# Mutational analysis of an antibody Fv designed against a bacterial HIT domain-containing protein

Target, a bacterial HIT domain-containing protein: MTCIFCQILARELPGEILYEDEDLGVIRDVNPEAPVHLLIIPKRHFDSMNSLDEKTAQIAAKMFLAAKKMAEAHGIQSGYKVLINNGMGAGQQVRHLHMHLMGGWERRQGRR

Starting Fv: VH: QVQLQQSGPELEKPGASVKISCKASGYTFTGYYINWVKQSHGKSLEWIGLIDPKNGATSYNQKFRGKATLTVDKSSSTAYMDLLSLTSEDSAVYFCAREDKTEHNFDYWGSGTPVTVSS VL: DIELTQSPAIMSASPGEKVTMTCSASSSVYAVHWYQQKSGTSPKRWIYDTSNLASGVPGRFSGSGSGNSYSLTISSVEAEDDATYYCQQSVFYPLTFGSGTKVEIK

Binder residues are marked HC (heavy chain) or LC (light chain) and numbered sequentially along each chain; unmarked residues belong to the target. The site comprised the target's N-terminal segment (Met1 to Leu13), a patch around His45, Asp47 and Asn50, and the loop from Gly87 to Arg95. All structures and outcomes were model-based predictions, and none was tested experimentally. Each trial was compared with the template, the best design up to that point.

## 1. LC position 92

Tyrosine was introduced in place of LC Phe92, which lay against Val94 from CDR-L3. Predicted binding stayed where it was, and the template was kept. Tyrosine made the same contact, and its hydroxyl apparently found no partner.

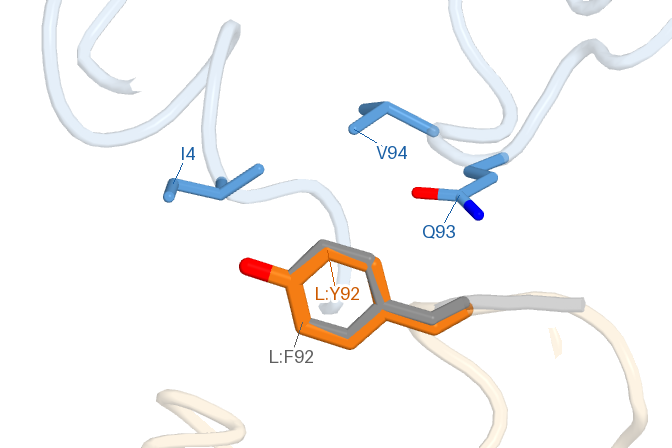
Tyrosine in place of LC Phe92 near Ile4, Gln93 and Val94, with the old side chain gray, the new one orange and target residues blue. Each close-up shows one of several predicted models, with close polar atoms joined by dashes; the text counts only contacts that most of the models share.

## 2. HC positions 55 and 59

This CDR-H2 variant had tyrosine in place of HC Asn55, which grazed Asn50, and aspartate in place of HC Ser59, which rested on Met88. It was predicted to bind more avidly and became the template.

HC Tyr55 only skimmed Asn50, whereas HC Asp59 kept the Met88 contact and added a hydrogen bond to its backbone. The longer side chain plausibly brought an acceptor within reach of the loop, although neither mutation was tested alone.

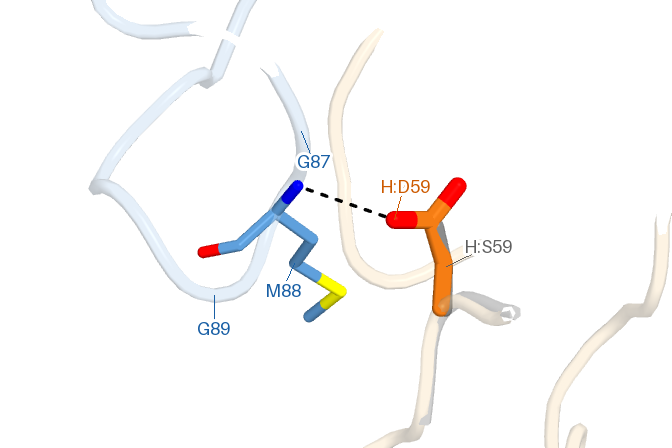
Aspartate in place of HC Ser59, beside Gly87, Met88 and Gly89.

## 3. LC position 90

Threonine was put in place of LC Ser90, whose backbone hydrogen-bonded to Arg95 from CDR-L3. The prediction indicated little change in affinity, and serine was retained. The bond persisted, as expected for a main-chain interaction.

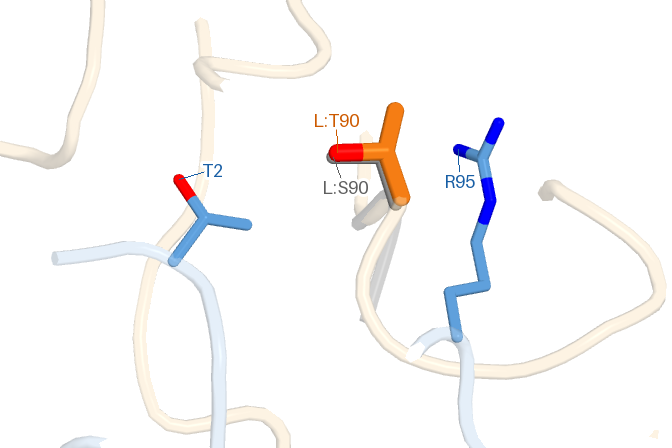
Threonine in place of LC Ser90, with Thr2 and Arg95.

## 4. LC position 30

Threonine was tested in place of LC Tyr30, a CDR-L1 residue lying against Ile4 and Leu13. Predicted binding improved, and the mutation was carried forward.

LC Thr30 hydrogen-bonded to the Thr2 backbone and contacted Ile4 and Gln7. The Leu13 contact was lost, as was that between LC His33 and Thr2. A short hydroxyl-bearing side chain, able to approach the target's main chain, seemed to suit this segment better than a bulky ring.

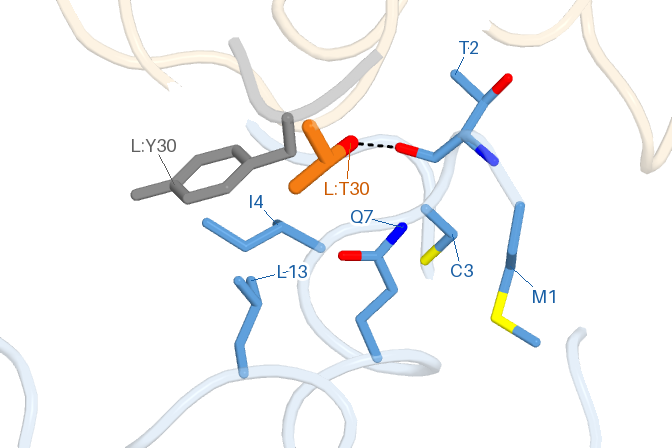
Threonine in place of LC Tyr30, with Thr2, Ile4, Gln7 and Leu13.

## 5. HC position 54 and LC position 90

Tyrosine in place of HC Lys54, a CDR-H2 residue without lasting target contact, was paired with threonine in place of LC Ser90, the backbone partner of Arg95. The variant was expected to bind about as well as the template and was not adopted.

HC Tyr54 stayed clear of the target, and LC Thr90 only brushed Thr2 and Arg95. LC Tyr93 regained a hydrogen bond to Arg95 seen in the starting design, perhaps compensating.

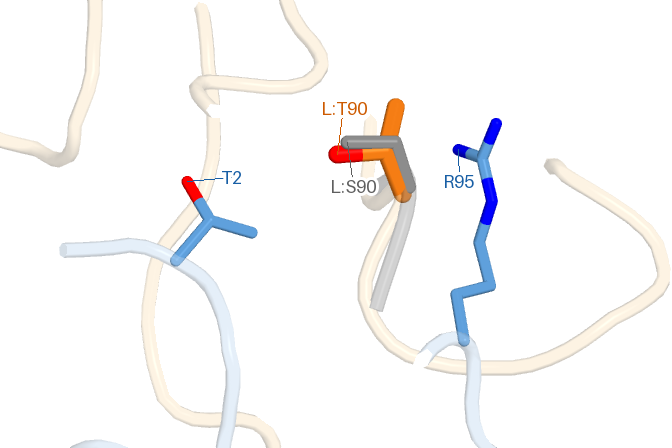
Threonine in place of LC Ser90, shown alongside Thr2 and Arg95.

## 6. LC positions 91 and 92

Aspartate was introduced in place of LC Val91, which sat against Thr2 and Ile4, and leucine in place of LC Phe92, which here touched Ile4 and Val94. The prediction pointed to an affinity loss, and both were discarded.

LC Asp91 made only glancing contacts, and LC Leu92 held Val94 alone. LC Thr30 lost its bond to Thr2, and LC Asp49 lost its hold on Met1. A charge beside Ile4, a smaller neighboring side chain, or both may have loosened the N-terminal segment.

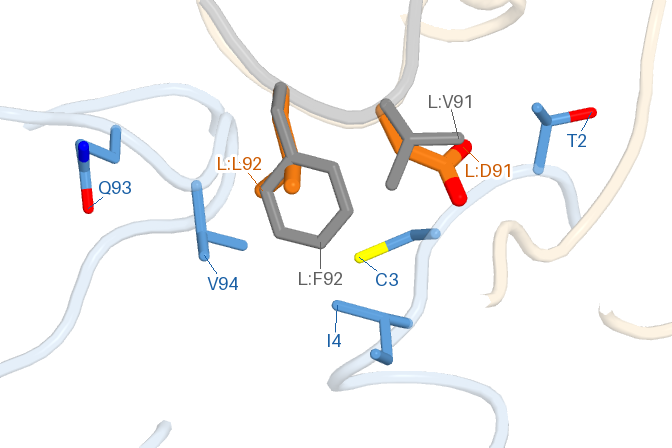
Aspartate in place of LC Val91 and leucine in place of LC Phe92, near Thr2, Ile4 and Val94.

## 7. HC position 54 and LC position 52

Tyrosine in place of HC Lys54 was combined with lysine in place of LC Asn52 in CDR-L2; neither original residue consistently reached the target. Modelled binding was essentially unchanged, and the template stood. Both replacements also remained outside the interface, which probably explained their neutrality.

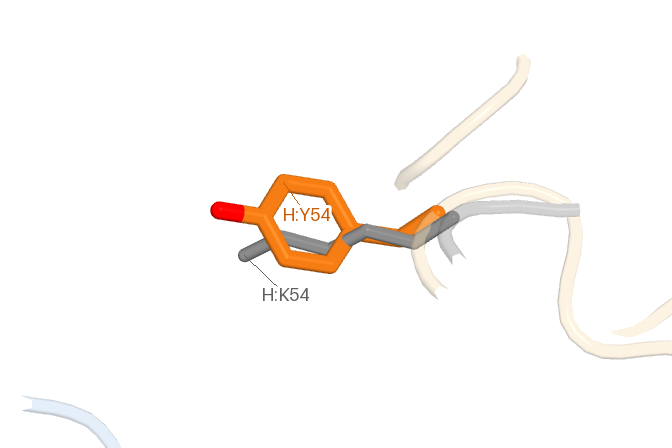
Tyrosine in place of HC Lys54, with no target residue close enough to draw.

## 8. HC positions 50 and 59

Phenylalanine was put in place of HC Leu50, at the fringe of Arg95, and asparagine in place of HC Asp59, which bonded to the Met88 backbone. Predicted avidity was similar to that of the template, which was retained.

HC Phe50 remained peripheral, and LC Pro94 lost contact with Met88. HC Asn59 preserved both the backbone bond and the packing, suggesting that hydrogen bonding mattered more here than negative charge.

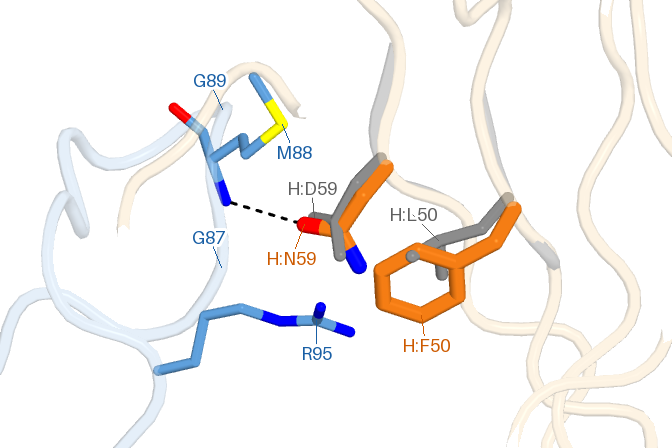
Asparagine in place of HC Asp59 and phenylalanine in place of HC Leu50, with Met88 and Arg95.

## 9. HC position 57 and LC position 30

This variant had threonine in place of HC Ala57, which grazed Asn50, and tyrosine in place of LC Thr30, which engaged Thr2, Ile4 and Gln7. A large affinity loss was predicted, and the variant was set aside.

LC Tyr30 returned to Ile4 and Leu13 without the Thr2 backbone bond, a likely cost given trial 4. HC Thr57 stayed marginal to Asn50, and its contribution could not be separated.

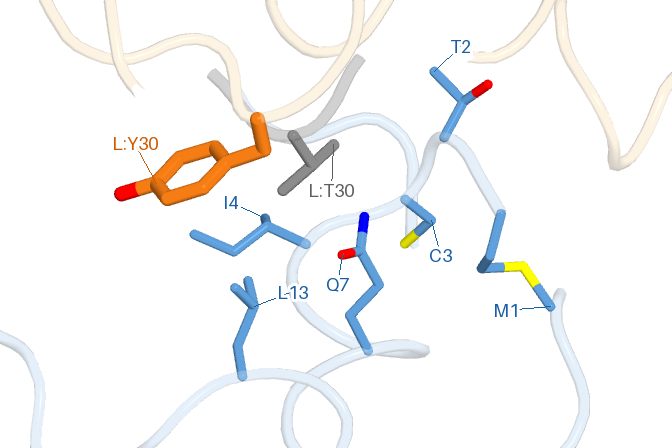
Tyrosine in place of LC Thr30, with Thr2, Ile4, Gln7 and Leu13.

## 10. LC position 52

Lysine was tested alone in place of LC Asn52, which had no persistent target contact. Computed binding remained about the same, and asparagine was kept. As in trial 7, the added charge apparently had nothing to engage.

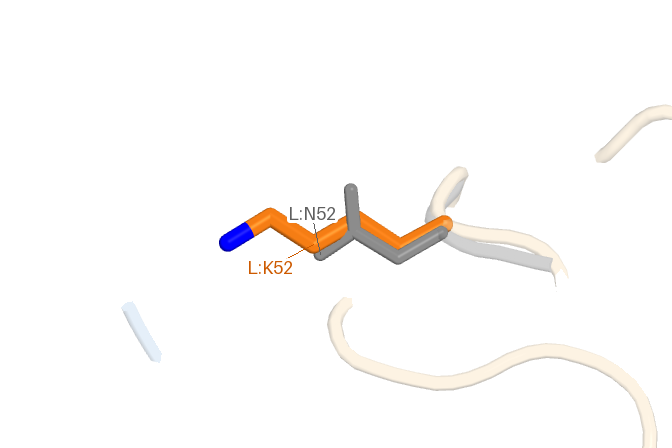
Lysine in place of LC Asn52, with no target residue near enough to show.

## 11. HC position 33 and LC position 93

Phenylalanine was introduced in place of HC Tyr33, which contacted and hydrogen-bonded to Asp47 from CDR-H1. Proline was put in place of LC Tyr93, which lay against Met88, Gln93 and Arg95 and paired its backbone with that of Gln93. The variant was predicted to bind far less avidly and was dropped.

No reliable binding arrangement emerged, so new contacts could not be assigned. Phenylalanine lacks the hydroxyl and proline lacks a backbone NH, so either might have removed an anchoring bond.

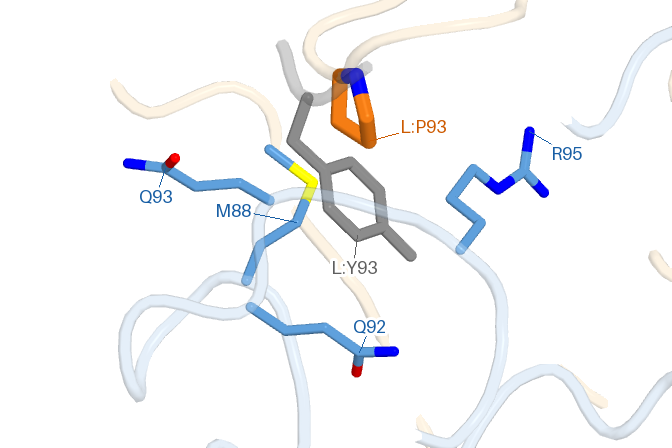
Proline in place of LC Tyr93, with Met88, Gln92, Gln93 and Arg95.

## 12. LC position 95

Methionine was tested in place of LC Leu95, a CDR-L3 residue resting on the target's Arg95. The prediction indicated reduced affinity, and leucine was retained.

LC Met95 scarcely reached Arg95, and LC Ser90 lost its backbone bond to that residue, although LC Tyr93 gained a hydrogen bond to it. A flexible, unbranched side chain may have supported the loop less well.

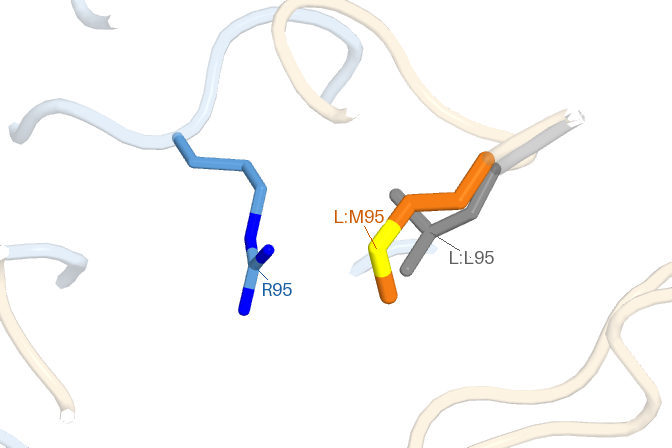
Methionine in place of LC Leu95, beside target Arg95.

## 13. HC position 33 and LC position 94

Phenylalanine in place of HC Tyr33, the partner of Asp47, was combined with glycine in place of LC Pro94, which lay against Met88. Predicted binding became much worse, and neither mutation was kept.

HC Phe33 touched Asp47 without a hydrogen bond, and LC Gly94 nearly lost Met88. LC Val91 left Ile4 and LC Leu95 left Arg95. New interactions of HC Tyr55 with the Leu52 backbone and LC Tyr93 with Gln92 did not compensate. The missing hydroxyl and a more flexible CDR-L3 were both plausible causes.

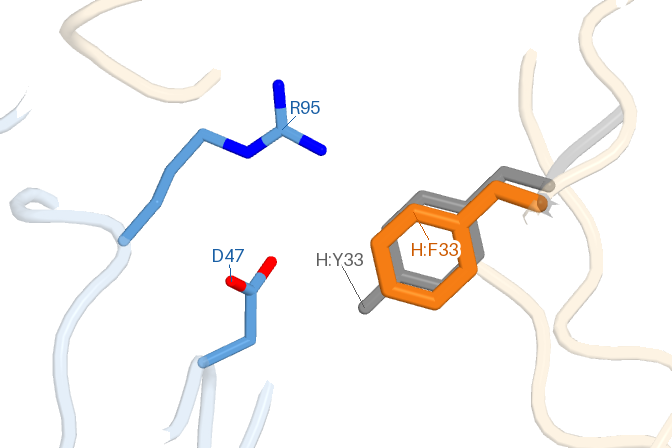
Phenylalanine in place of HC Tyr33, with Asp47 and Arg95.

## 14. HC positions 59 and 101

Serine was restored in place of HC Asp59, which bonded to the Met88 backbone, and arginine was put in place of HC Lys101, which brushed His45 and Asp47 from CDR-H3. The variant was expected to bind less avidly, so the template stood.

HC Ser59 touched Met88 without the bond, while HC Arg101 formed no salt bridge with Asp47. Together with trials 2 and 8, this suggested that the backbone bond was useful, although an effect of arginine was not excluded.

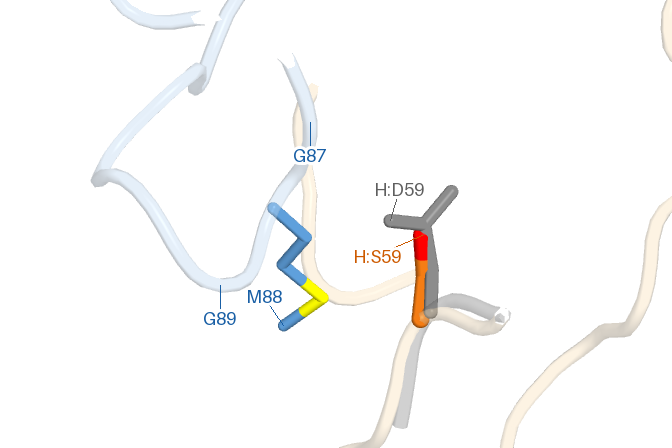
Serine in place of HC Asp59, beside Gly87, Met88 and Gly89.

## 15. LC positions 93 and 95

Methionine was introduced in place of LC Tyr93, which contacted Met88, Gln93 and Arg95, and isoleucine in place of LC Leu95, which rested on Arg95. An affinity gain was predicted, and the variant became the template.

LC Met93 kept those contacts and the main-chain bond to Gln93, so an aromatic ring appeared dispensable. LC Ile95 only grazed Arg95, and LC Ser90 lost its bond. Similar losses accompanied the opposite outcome in trial 12, so the contacts did not explain the gain, and neither mutation could be credited alone.

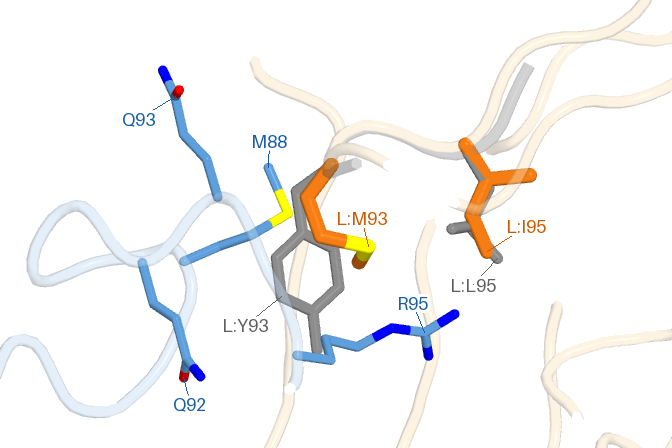
Methionine in place of LC Tyr93 and isoleucine in place of LC Leu95, with Met88, Gln93 and Arg95.

## 16. HC positions 33 and 101

Aspartate was put in place of HC Tyr33, which hydrogen-bonded to Asp47, and threonine in place of HC Lys101, at the edge of His45 and Asp47. Modelled binding deteriorated sharply, and both were discarded.

HC Asp33 formed a salt bridge with Arg95 but lay close to the like-charged Asp47, as HC Glu99 now did. HC Thr101 made no lasting contact, and HC Thr102 lost His45, while HC Glu103 gained interactions with Met1 and Thr2. Repulsion around Asp47, possibly aggravated by removal of the lysine, probably outweighed these additions.

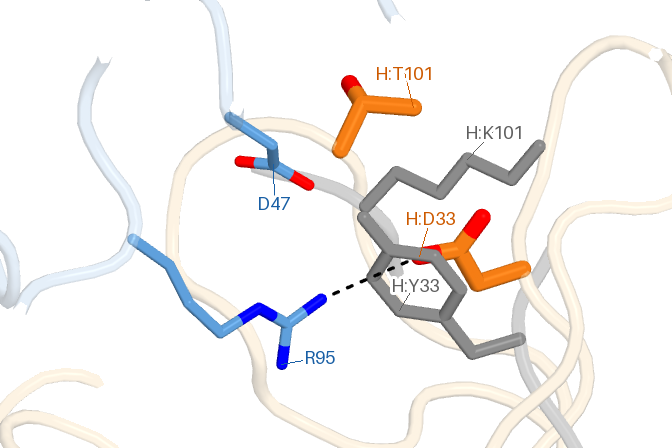
Aspartate in place of HC Tyr33 and threonine in place of HC Lys101, with Asp47 and Arg95.

## 17. HC position 55 and LC position 30

Asparagine was restored in place of HC Tyr55, which in this template lay against Asn50 and bonded to its backbone. Tyrosine was restored in place of LC Thr30, the partner of Thr2, Ile4 and Gln7. The variant was predicted to bind less avidly and was not adopted.

HC Asn55 only skimmed Asn50, and LC Tyr30 again settled on Ile4 and Leu13, while LC His33 recovered its Thr2 contact. Losing the bonds to the Asn50 and Thr2 backbones offered a likely explanation.

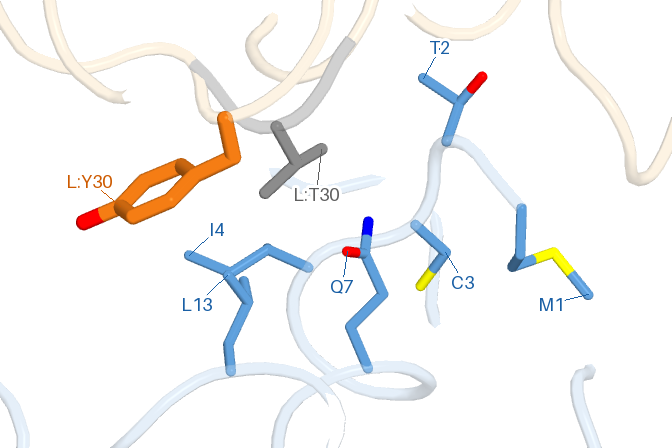
Tyrosine in place of LC Thr30, shown among Thr2, Ile4, Gln7 and Leu13.

## Final design and interface requirements

The best design overall came from trial 15: VH: QVQLQQSGPELEKPGASVKISCKASGYTFTGYYINWVKQSHGKSLEWIGLIDPKYGATDYNQKFRGKATLTVDKSSSTAYMDLLSLTSEDSAVYFCAREDKTEHNFDYWGSGTPVTVSS VL: DIELTQSPAIMSASPGEKVTMTCSASSSVTAVHWYQQKSGTSPKRWIYDTSNLASGVPGRFSGSGSGNSYSLTISSVEAEDDATYYCQQSVFMPITFGSGTKVEIK

It carried HC Tyr55, HC Asp59, LC Thr30, LC Met93 and LC Ile95. It was predicted to bind far better than the starting Fv, through a well-defined modelled interface.

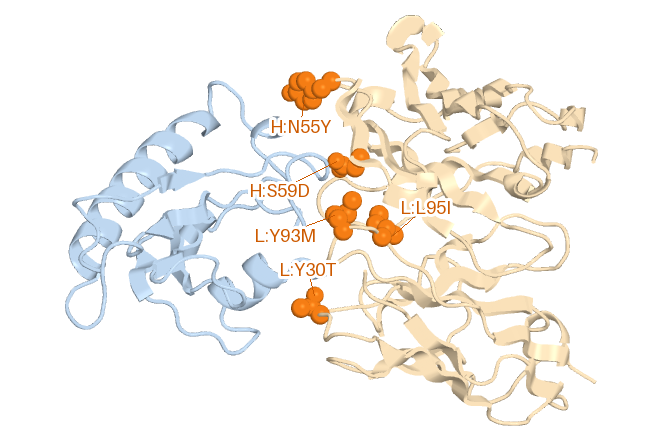
The final complex, with the target pale blue, the binder pale orange and side chains differing from the start as orange spheres.

The predictions favored hydrogen bonds to the target's exposed backbone. The clearest case was a small polar threonine at LC 30, facing Thr2. Aspartate or asparagine at HC 59, facing Met88, and tyrosine at HC 55, facing Asn50, were supported only by paired mutations. Nonpolar side chains suited CDR-L3: valine at LC 91 against Ile4, phenylalanine or tyrosine at LC 92 against Val94, and methionine at LC 93, with its backbone bonded to Gln93, accompanied by isoleucine at LC 95.

HC Tyr33 appeared worth preserving for Asp47, since every variant lacking it fared far worse, although each carried a second mutation. HC Glu99 and HC His104 around Arg95 and Asp47, HC Trp47 on Met88, and LC Asp49 at the N-terminus also carried the interface but were never varied.

The predictions disfavored tyrosine at LC 30 and methionine at LC 95. With less certainty, they argued against added negative charge beside Asp47 or Ile4, proline at LC 93 and glycine at LC 94.